User: The target is a phosphopantetheine-binding protein, with this sequence: MNEQAFANELAKLLEVTVDQLHVDAALGHFDNWDSLTQISVLALVRDQYQRTLSNDVFDKIATYGELLASINEAGSEGKRK

The starting binder is a nanobody, numbered sequentially along its chain: QVQLQESGGGLVQAGGSLRLSCTYSGQTSSIIAMGWFRQAPGKERETVATIRMSSGYTQYADAVKGRFTISRDNAKDTVYLEMNSLKPEDTAVYYCASITKDASGIYSRNWGQGTQVTVSS

In silico complex, binder last:
């Protein structure tokens, strides 16, 4: 997936600058990181990157880097499950 | 371009029930998800329940599972929150919210004005 394009879209959803989305950034520290933003991220990933994240993914991850890893794993595994 | 109006709040005794309604209007085909949030005095606003508009998939906060139900009536353009077995801890202003995605792919968050729910012991 195009990581820069994703970072730009996520920064818009969170109302932050893309610089704040470093690999260790804790998503829960952003004011706009709520369940509706999380649903928006699932929709963005499915619509723009044709990948389906599990509905519980946000219970398992905490950082931007972990979110990217989950998206990349869905690209290699999602078609089989 | 989406407007949300909550109703159904009020005062109820512990153990009682209420049903909140959120009527949505405007560019309603752009709505991808809706949810109920609540904010008690001195606390941060928290998610109560969400529903995805296309699939009907629902999610709930742990504190309300088994007691609250979110549902949608497409014919009435309304999302409901059925609240049963209410506790004093459920006392809060309840907000309806939506996420829309327009034809250009731009996401927007929309909030209602809130409705007060007070649960007396």
């Amino acid at each position: 997936m195009n990581e820069q394009a994703f970072a730009n879209e996520l920064a818009k959803l969170l109302e932050v600058t893309v610089d704040q989305l470093h690999v260790d950034a804790a998503l829960g520290h952003f004011d706009n990181w709520d369940s509706l933003t999380q649903i928006s991220v699932l929709a963005l990933v499915r619509d723009q990157y044709q990948r389906t994240l599990s509905n519980d993914v946000f219970d398992k991850i905490a950082t931007y880097g972990e979110l990217l890893a989950s998206i990349n794993e869905a690209g290699s595994e999602g078609k089989r499950k | 371009q989406v407007q949300l109006q909550e109703s159904g709040g009020g005062l109820v005794q512990a153990g009682g029930s209420l049903r909140l309604s959120c009527t949505y209007s405007g560019q309603t085909s752009s709505i991808i998800a809706m949810g109920w949030f609540r904010q008690a005095p001195g606390k941060e606003r928290e998610t109560v329940a969400t529903i995805r508009m296309s699939s009907g998939y629902t999610q709930y906060a742990d504190a309300v599972k088994g007691r609250f139900t979110i549902s949608r009536d497409n014919a009435k353009d309304t999302v409901y929150l059925e609240m049963n077995s209410l506790k004093p801890e459920d006392t809060a202003v309840y907000y309806c919210a939506s996420i829309t995605k327009d034809a250009s792919g731009i996401y927007s968050r929309n909030w209602g004005q809130g409705t007060q729910v007070t649960v007396s012991s």

Where do they meet?

Model: The nanobody's three CDR loops and nearby framework cover a mostly helical site. Hydrophobic target residues such as Leu13, Leu36 and Ile39 lie among polar ones such as Asp34, Ser40 and Asn55. All structures and binding changes here are computed predictions, not observations.

User: Each step mutates the best design so far. After Ser55Asp, how well does the nanobody bind?

Model: Probably far better, so the mutation is kept. Neither side chain at this CDR2 position steadily touches the target. The binder's Tyr107 gains a hydrogen bond to target Asp47, but the contacts don't explain so large a gain.

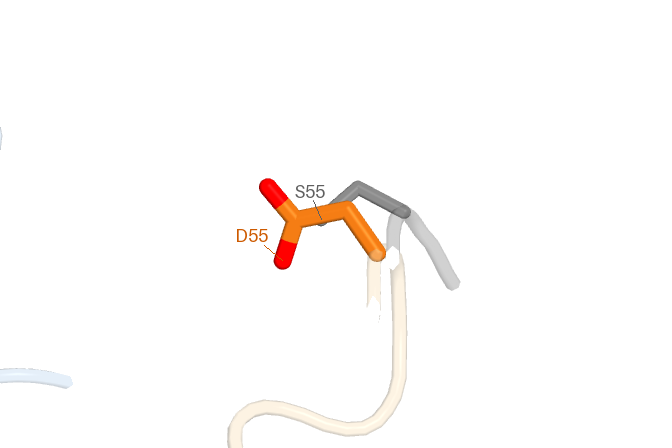
Ser55Asp has no target residue near enough to draw; in close-ups, old side chains are gray, new ones orange and target residues blue. Dashes in these pictures mark polar contacts in a single prediction; the text follows the consensus of the predictions, so the two can differ.

User: Do Thr50Ser and Gln59Glu together weaken binding?

Model: No, predicted binding looks unaffected, and the pair is not kept. In CDR2, Ser50 trades threonine's packing against target Leu36 for hydrogen bonds to that residue's backbone and to target Ser35. Glu59 settles against Ser35, which glutamine only grazed. Gains and losses may cancel.

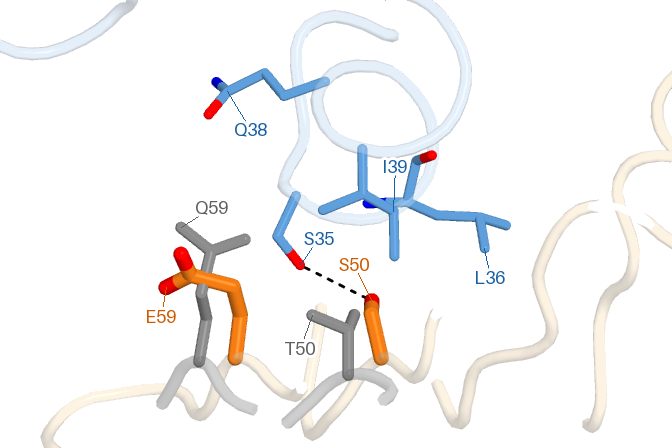
Thr50Ser and Gln59Glu beside target Ser35, Leu36, Gln38 and Ile39.

User: If Ile99Phe were built, would it beat the best design so far?

Model: Probably not; it would fall far short. In CDR3, Ile99 rests on target Leu36. Phenylalanine also reaches target Leu13 and Ser40, but the binder's Tyr107 loses its hydrogen bonds and its contact with Ser40. The ring may crowd its neighbor.

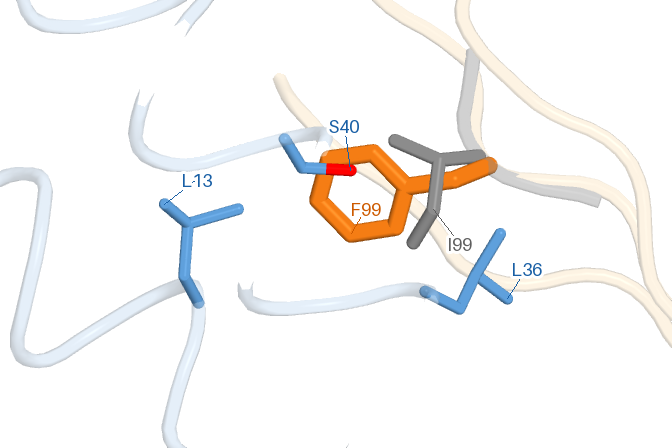
Ile99Phe with target Leu13, Leu36 and Ser40.

User: Does Tyr57Ala compromise recognition of the target?

Model: Yes, severely, according to the prediction. This CDR2 tyrosine lies against target Asn55, a contact alanine is apparently too short to keep. The binder's Tyr107 also loses its bond to target Asp47.

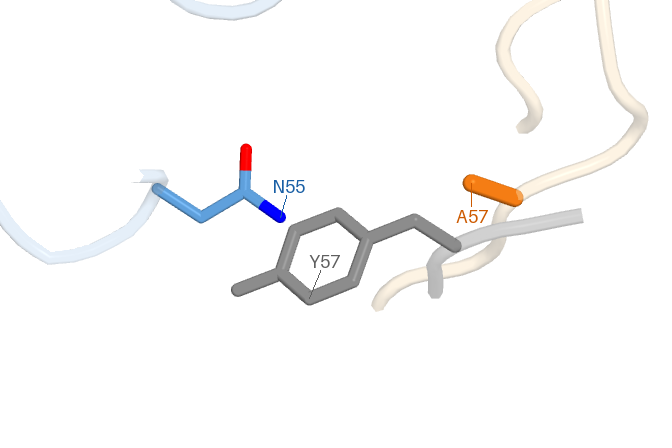
Tyr57Ala near target Asn55.

User: Does Thr50Arg strengthen binding?

Model: No, predicted binding gets much weaker. Arginine keeps threonine's contacts with target Ser35 and Leu36 and adds Ile39. However, the binder's Arg52 loses its hydrogen bond to target Asn55 and sits near the like-charged target Arg46, while the salt bridge from binder Lys101 to target Asp47 breaks. A long, charged side chain here seems to shift the interface.

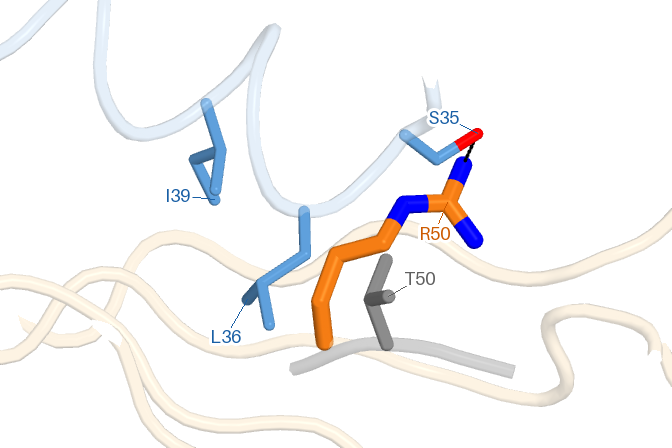
Thr50Arg with target Ser35, Leu36 and Ile39.

User: How well does it bind after Ile99Lys?

Model: Probably less well than before. Like phenylalanine, lysine reaches beyond target Leu36 to Leu13 and Ser40, and the binder's Tyr107 loses its hydrogen bonds. A charge likely suits these leucines poorly.

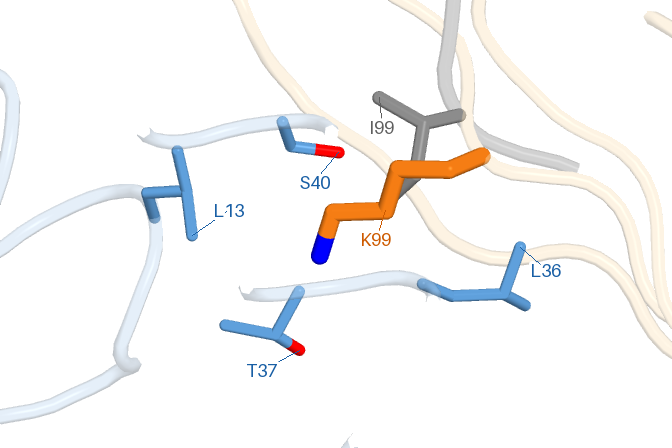
Ile99Lys with target Leu13, Leu36, Thr37 and Ser40.

User: Do Ile32Leu and Tyr57Ser weaken binding?

Model: Yes, greatly, in the prediction. In CDR1, Ile32 brushes target Ile39 and Ala43, while leucine makes no lasting contact. Ser57 gives up target Asn55, and the binder's Arg52 lets go of both Ile39 and Asn55. The blame can't be divided from this pair alone.

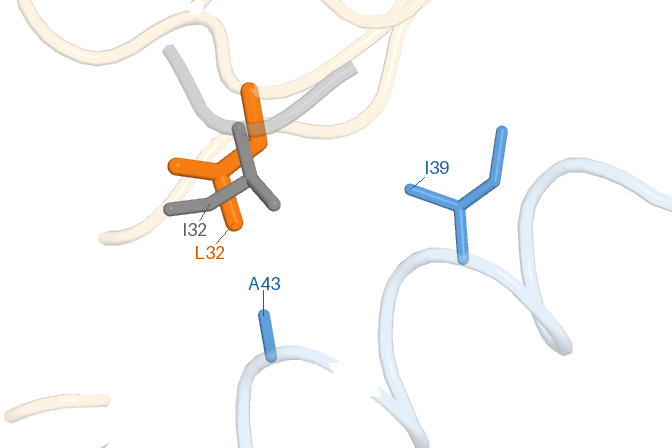
Ile32Leu near target Ile39 and Ala43.

User: Would an Arg109Asp variant beat the best design so far?

Model: Probably not, by a wide margin. In CDR3, Arg109 forms a salt bridge with target Asp34, hydrogen-bonds to Thr37 and leans on Leu36. The variant can't be placed reliably on the target, plausibly because aspartate turns attraction to Asp34 into repulsion.

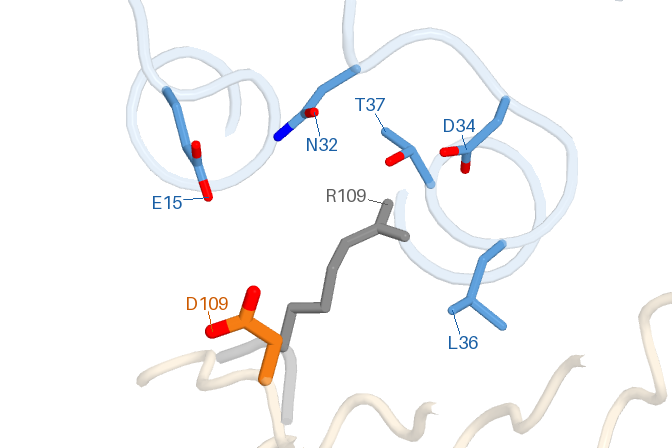
Arg109Asp laid onto the earlier design's pose, near target Asn32, Asp34, Leu36 and Thr37.

User: Do Tyr57Ser and Ser98Gln compromise recognition?

Model: Yes, recognition is predicted to suffer. Serine again loses target Asn55, while CDR3 position 98 only skims target Leu36 with either side chain. The binder's Ile99 gains target Ser40. Given the alanine result, losing the tyrosine is the likelier cause.

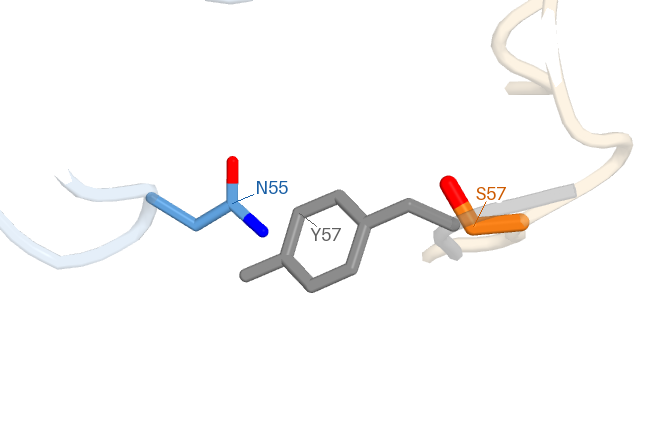
Tyr57Ser near target Asn55.

User: Does Tyr107Leu strengthen binding?

Model: Yes, predicted binding improves, and the mutation is kept. This CDR3 tyrosine touches target Leu13, Ser40 and Leu44 and hydrogen-bonds to Asp47 and the Leu44 backbone. Leucine drops those bonds and nestles against target Glu9, Leu13 and Leu44. The binder's Ile32 gains target Ser40 and Leu44, and its Lys101 leaves target Asp47. Better hydrophobic fit may outweigh the lost polar contacts.

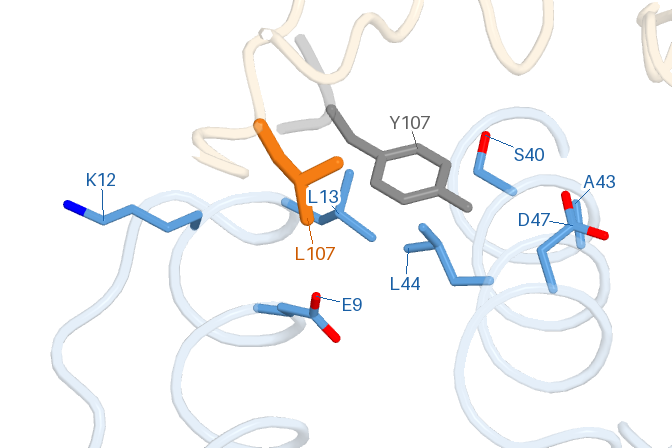
Tyr107Leu with target Glu9, Leu13, Ser40, Leu44 and Asp47.

User: With Ile99Val, how well does it bind?

Model: Probably far less well. Ile99 now spans target Leu13, Leu36 and Ser40, but valine, one carbon shorter, reaches only Leu36. The binder's Ile32, Arg52 and Tyr57 also lose packing. With larger and smaller replacements both losing, isoleucine's particular shape seems to matter.

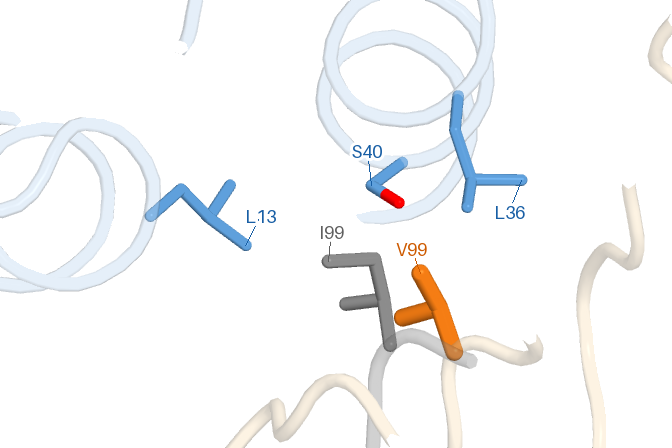
Ile99Val with target Leu13, Leu36 and Ser40.

User: Does Lys101Arg weaken binding?

Model: Yes, a large drop is predicted. In CDR3, Lys101 now pairs with target Glu9, whereas arginine pairs with target Asp47. The binder's Leu107, Ile32 and Arg52 lose target Glu9, Leu44 and Ala43, respectively. The charge is unchanged, so its placement probably matters.

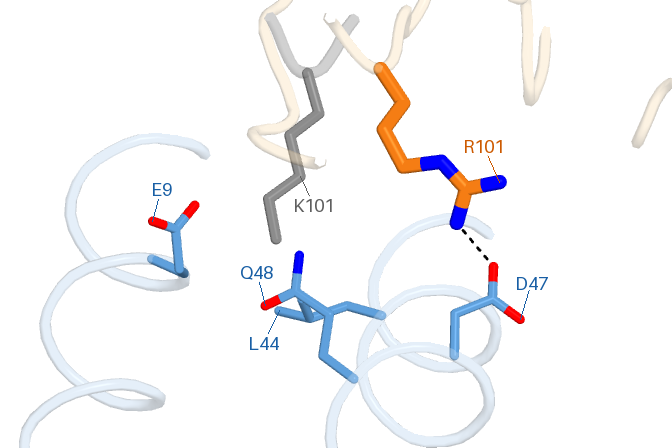
Lys101Arg with target Glu9, Leu44, Asp47 and Gln48.

User: Would a variant with Ala33Ser and Met34Ile beat the best design so far?

Model: Most likely, yes, and both CDR1 mutations are kept. Ser33 retains alanine's packing on target Ile39 and adds a hydrogen bond to target Ser40. Binder position 34 is only in slight contact with target Leu36, before and after. The new bond is a plausible cause, but neither mutation is tested alone.

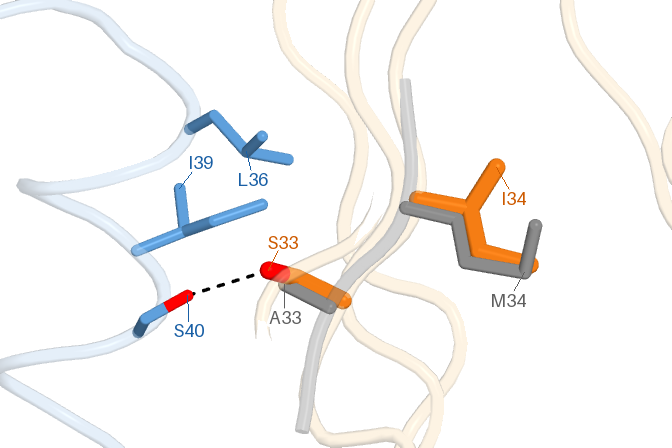
Ala33Ser and Met34Ile with target Leu36, Ile39 and Ser40.

User: Does Gly35Tyr compromise recognition?

Model: Yes, the predicted loss is large, and no dependable binding arrangement emerges. This CDR1 glycine just grazes target Leu36, and there may be no room for a ring.

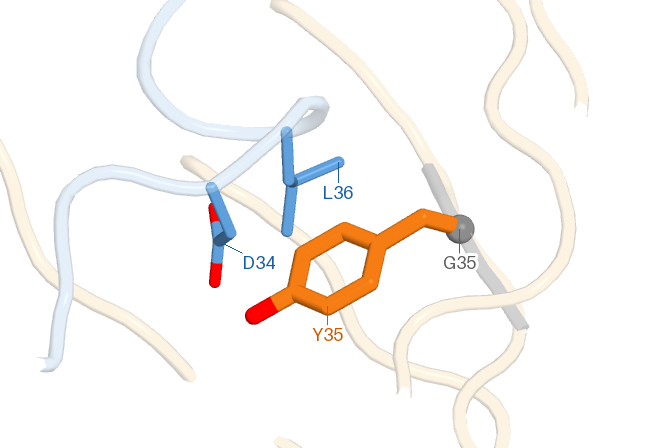
Gly35Tyr laid onto the earlier design's pose, near target Asp34 and Leu36.

User: Does Ile32Leu by itself strengthen binding?

Model: No, predicted binding gets weaker. Isoleucine touches target Ser40 and Leu44, while leucine keeps only Ser40. The binder's Leu107 also loses Leu44, though its Lys101 gains that contact. The side chains are the same size, so branching probably makes the difference.

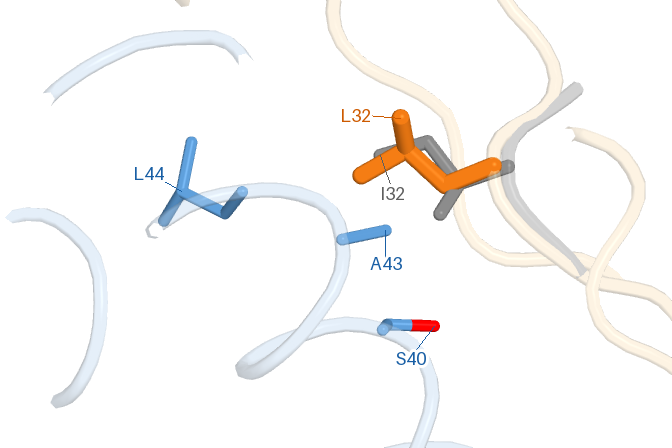
Ile32Leu with target Ser40, Ala43 and Leu44.

User: After Ile51Leu, how well does it bind?

Model: Probably about as well as before, and the mutation is not kept. Either side chain at this CDR2 position hardly meets target Ile39, which may explain the tolerance. The binder's Ser33 gains target Leu36 without evident benefit.

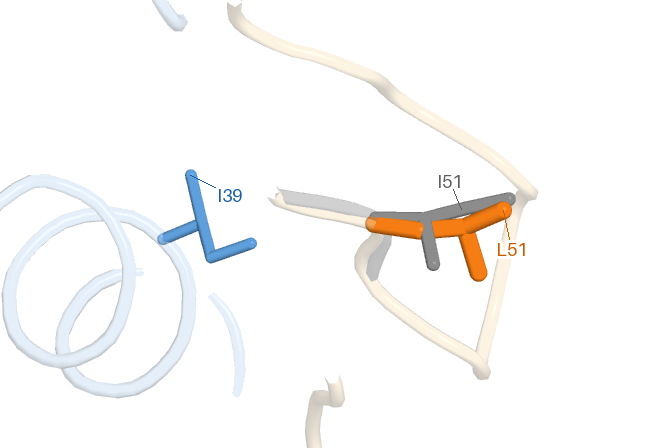
Ile51Leu near target Ile39.

User: Does Leu107Asn weaken binding?

Model: No, predicted binding looks unaffected, so leucine stays. Asparagine gives up target Glu9, Leu13 and Leu44, but the binder's Ile106 moves against target Glu9 and Lys12, perhaps compensating. Leucine's own packing may therefore be only part of its earlier advantage over tyrosine.

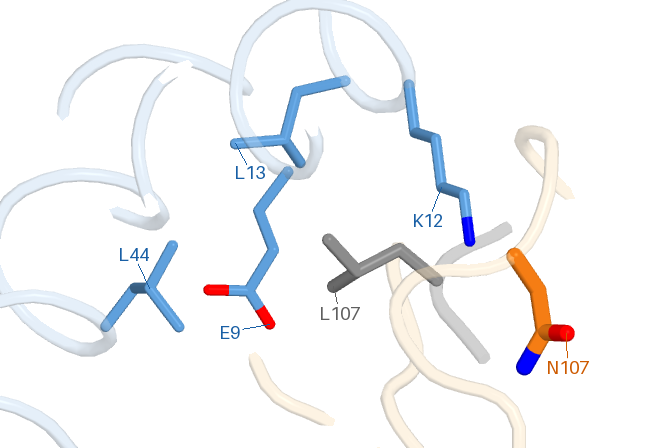
Leu107Asn with target Glu9, Lys12, Leu13 and Leu44.

User: Which design comes out best?

Model: The one carrying Ala33Ser, Met34Ile, Ser55Asp and Tyr107Leu. It is predicted to bind far better than the start, with a confidently modelled interface. Its sequence is: QVQLQESGGGLVQAGGSLRLSCTYSGQTSSIISIGWFRQAPGKERETVATIRMSDGYTQYADAVKGRFTISRDNAKDTVYLEMNSLKPEDTAVYYCASITKDASGILSRNWGQGTQVTVSS

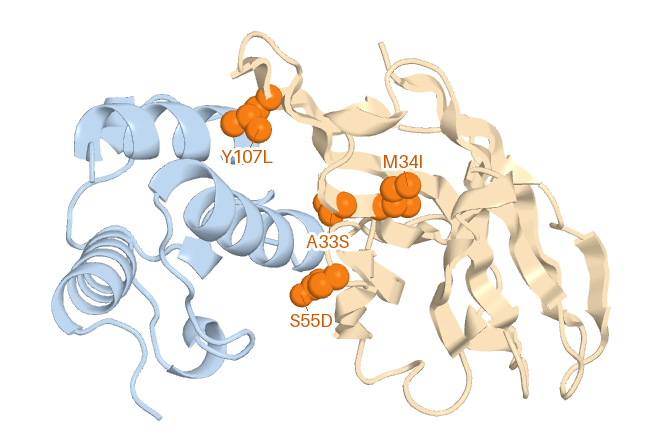
The final complex, with the target pale blue, the binder pale orange and side chains that differ from the start as orange spheres.

User: What does this target want from a binder?

Model: The predictions favor closely fitted hydrophobic side chains at the center: binder Ile99 against target Leu13 and Leu36, and binder Ile32 against target Ser40 and Leu44. Around them, they favor Arg109 pairing with target Asp34, Lys101 with target Glu9, and the Tyr57 ring against target Ile39 and Asn55.

Binder position 50 suits a small hydroxyl side chain near target Ser35. Ser33, bonded to target Ser40, is favored together with Ile34. At binder position 107, leucine beats tyrosine and asparagine matches leucine. Asp55 helps for reasons the contacts leave unclear.

The predictions argue against bulk at binder positions 35 and 50, shortening Tyr57, and reversing Arg109's charge. Even conservative swaps at Ile32, Ile99 and Lys101 are best avoided, since each lowers predicted binding.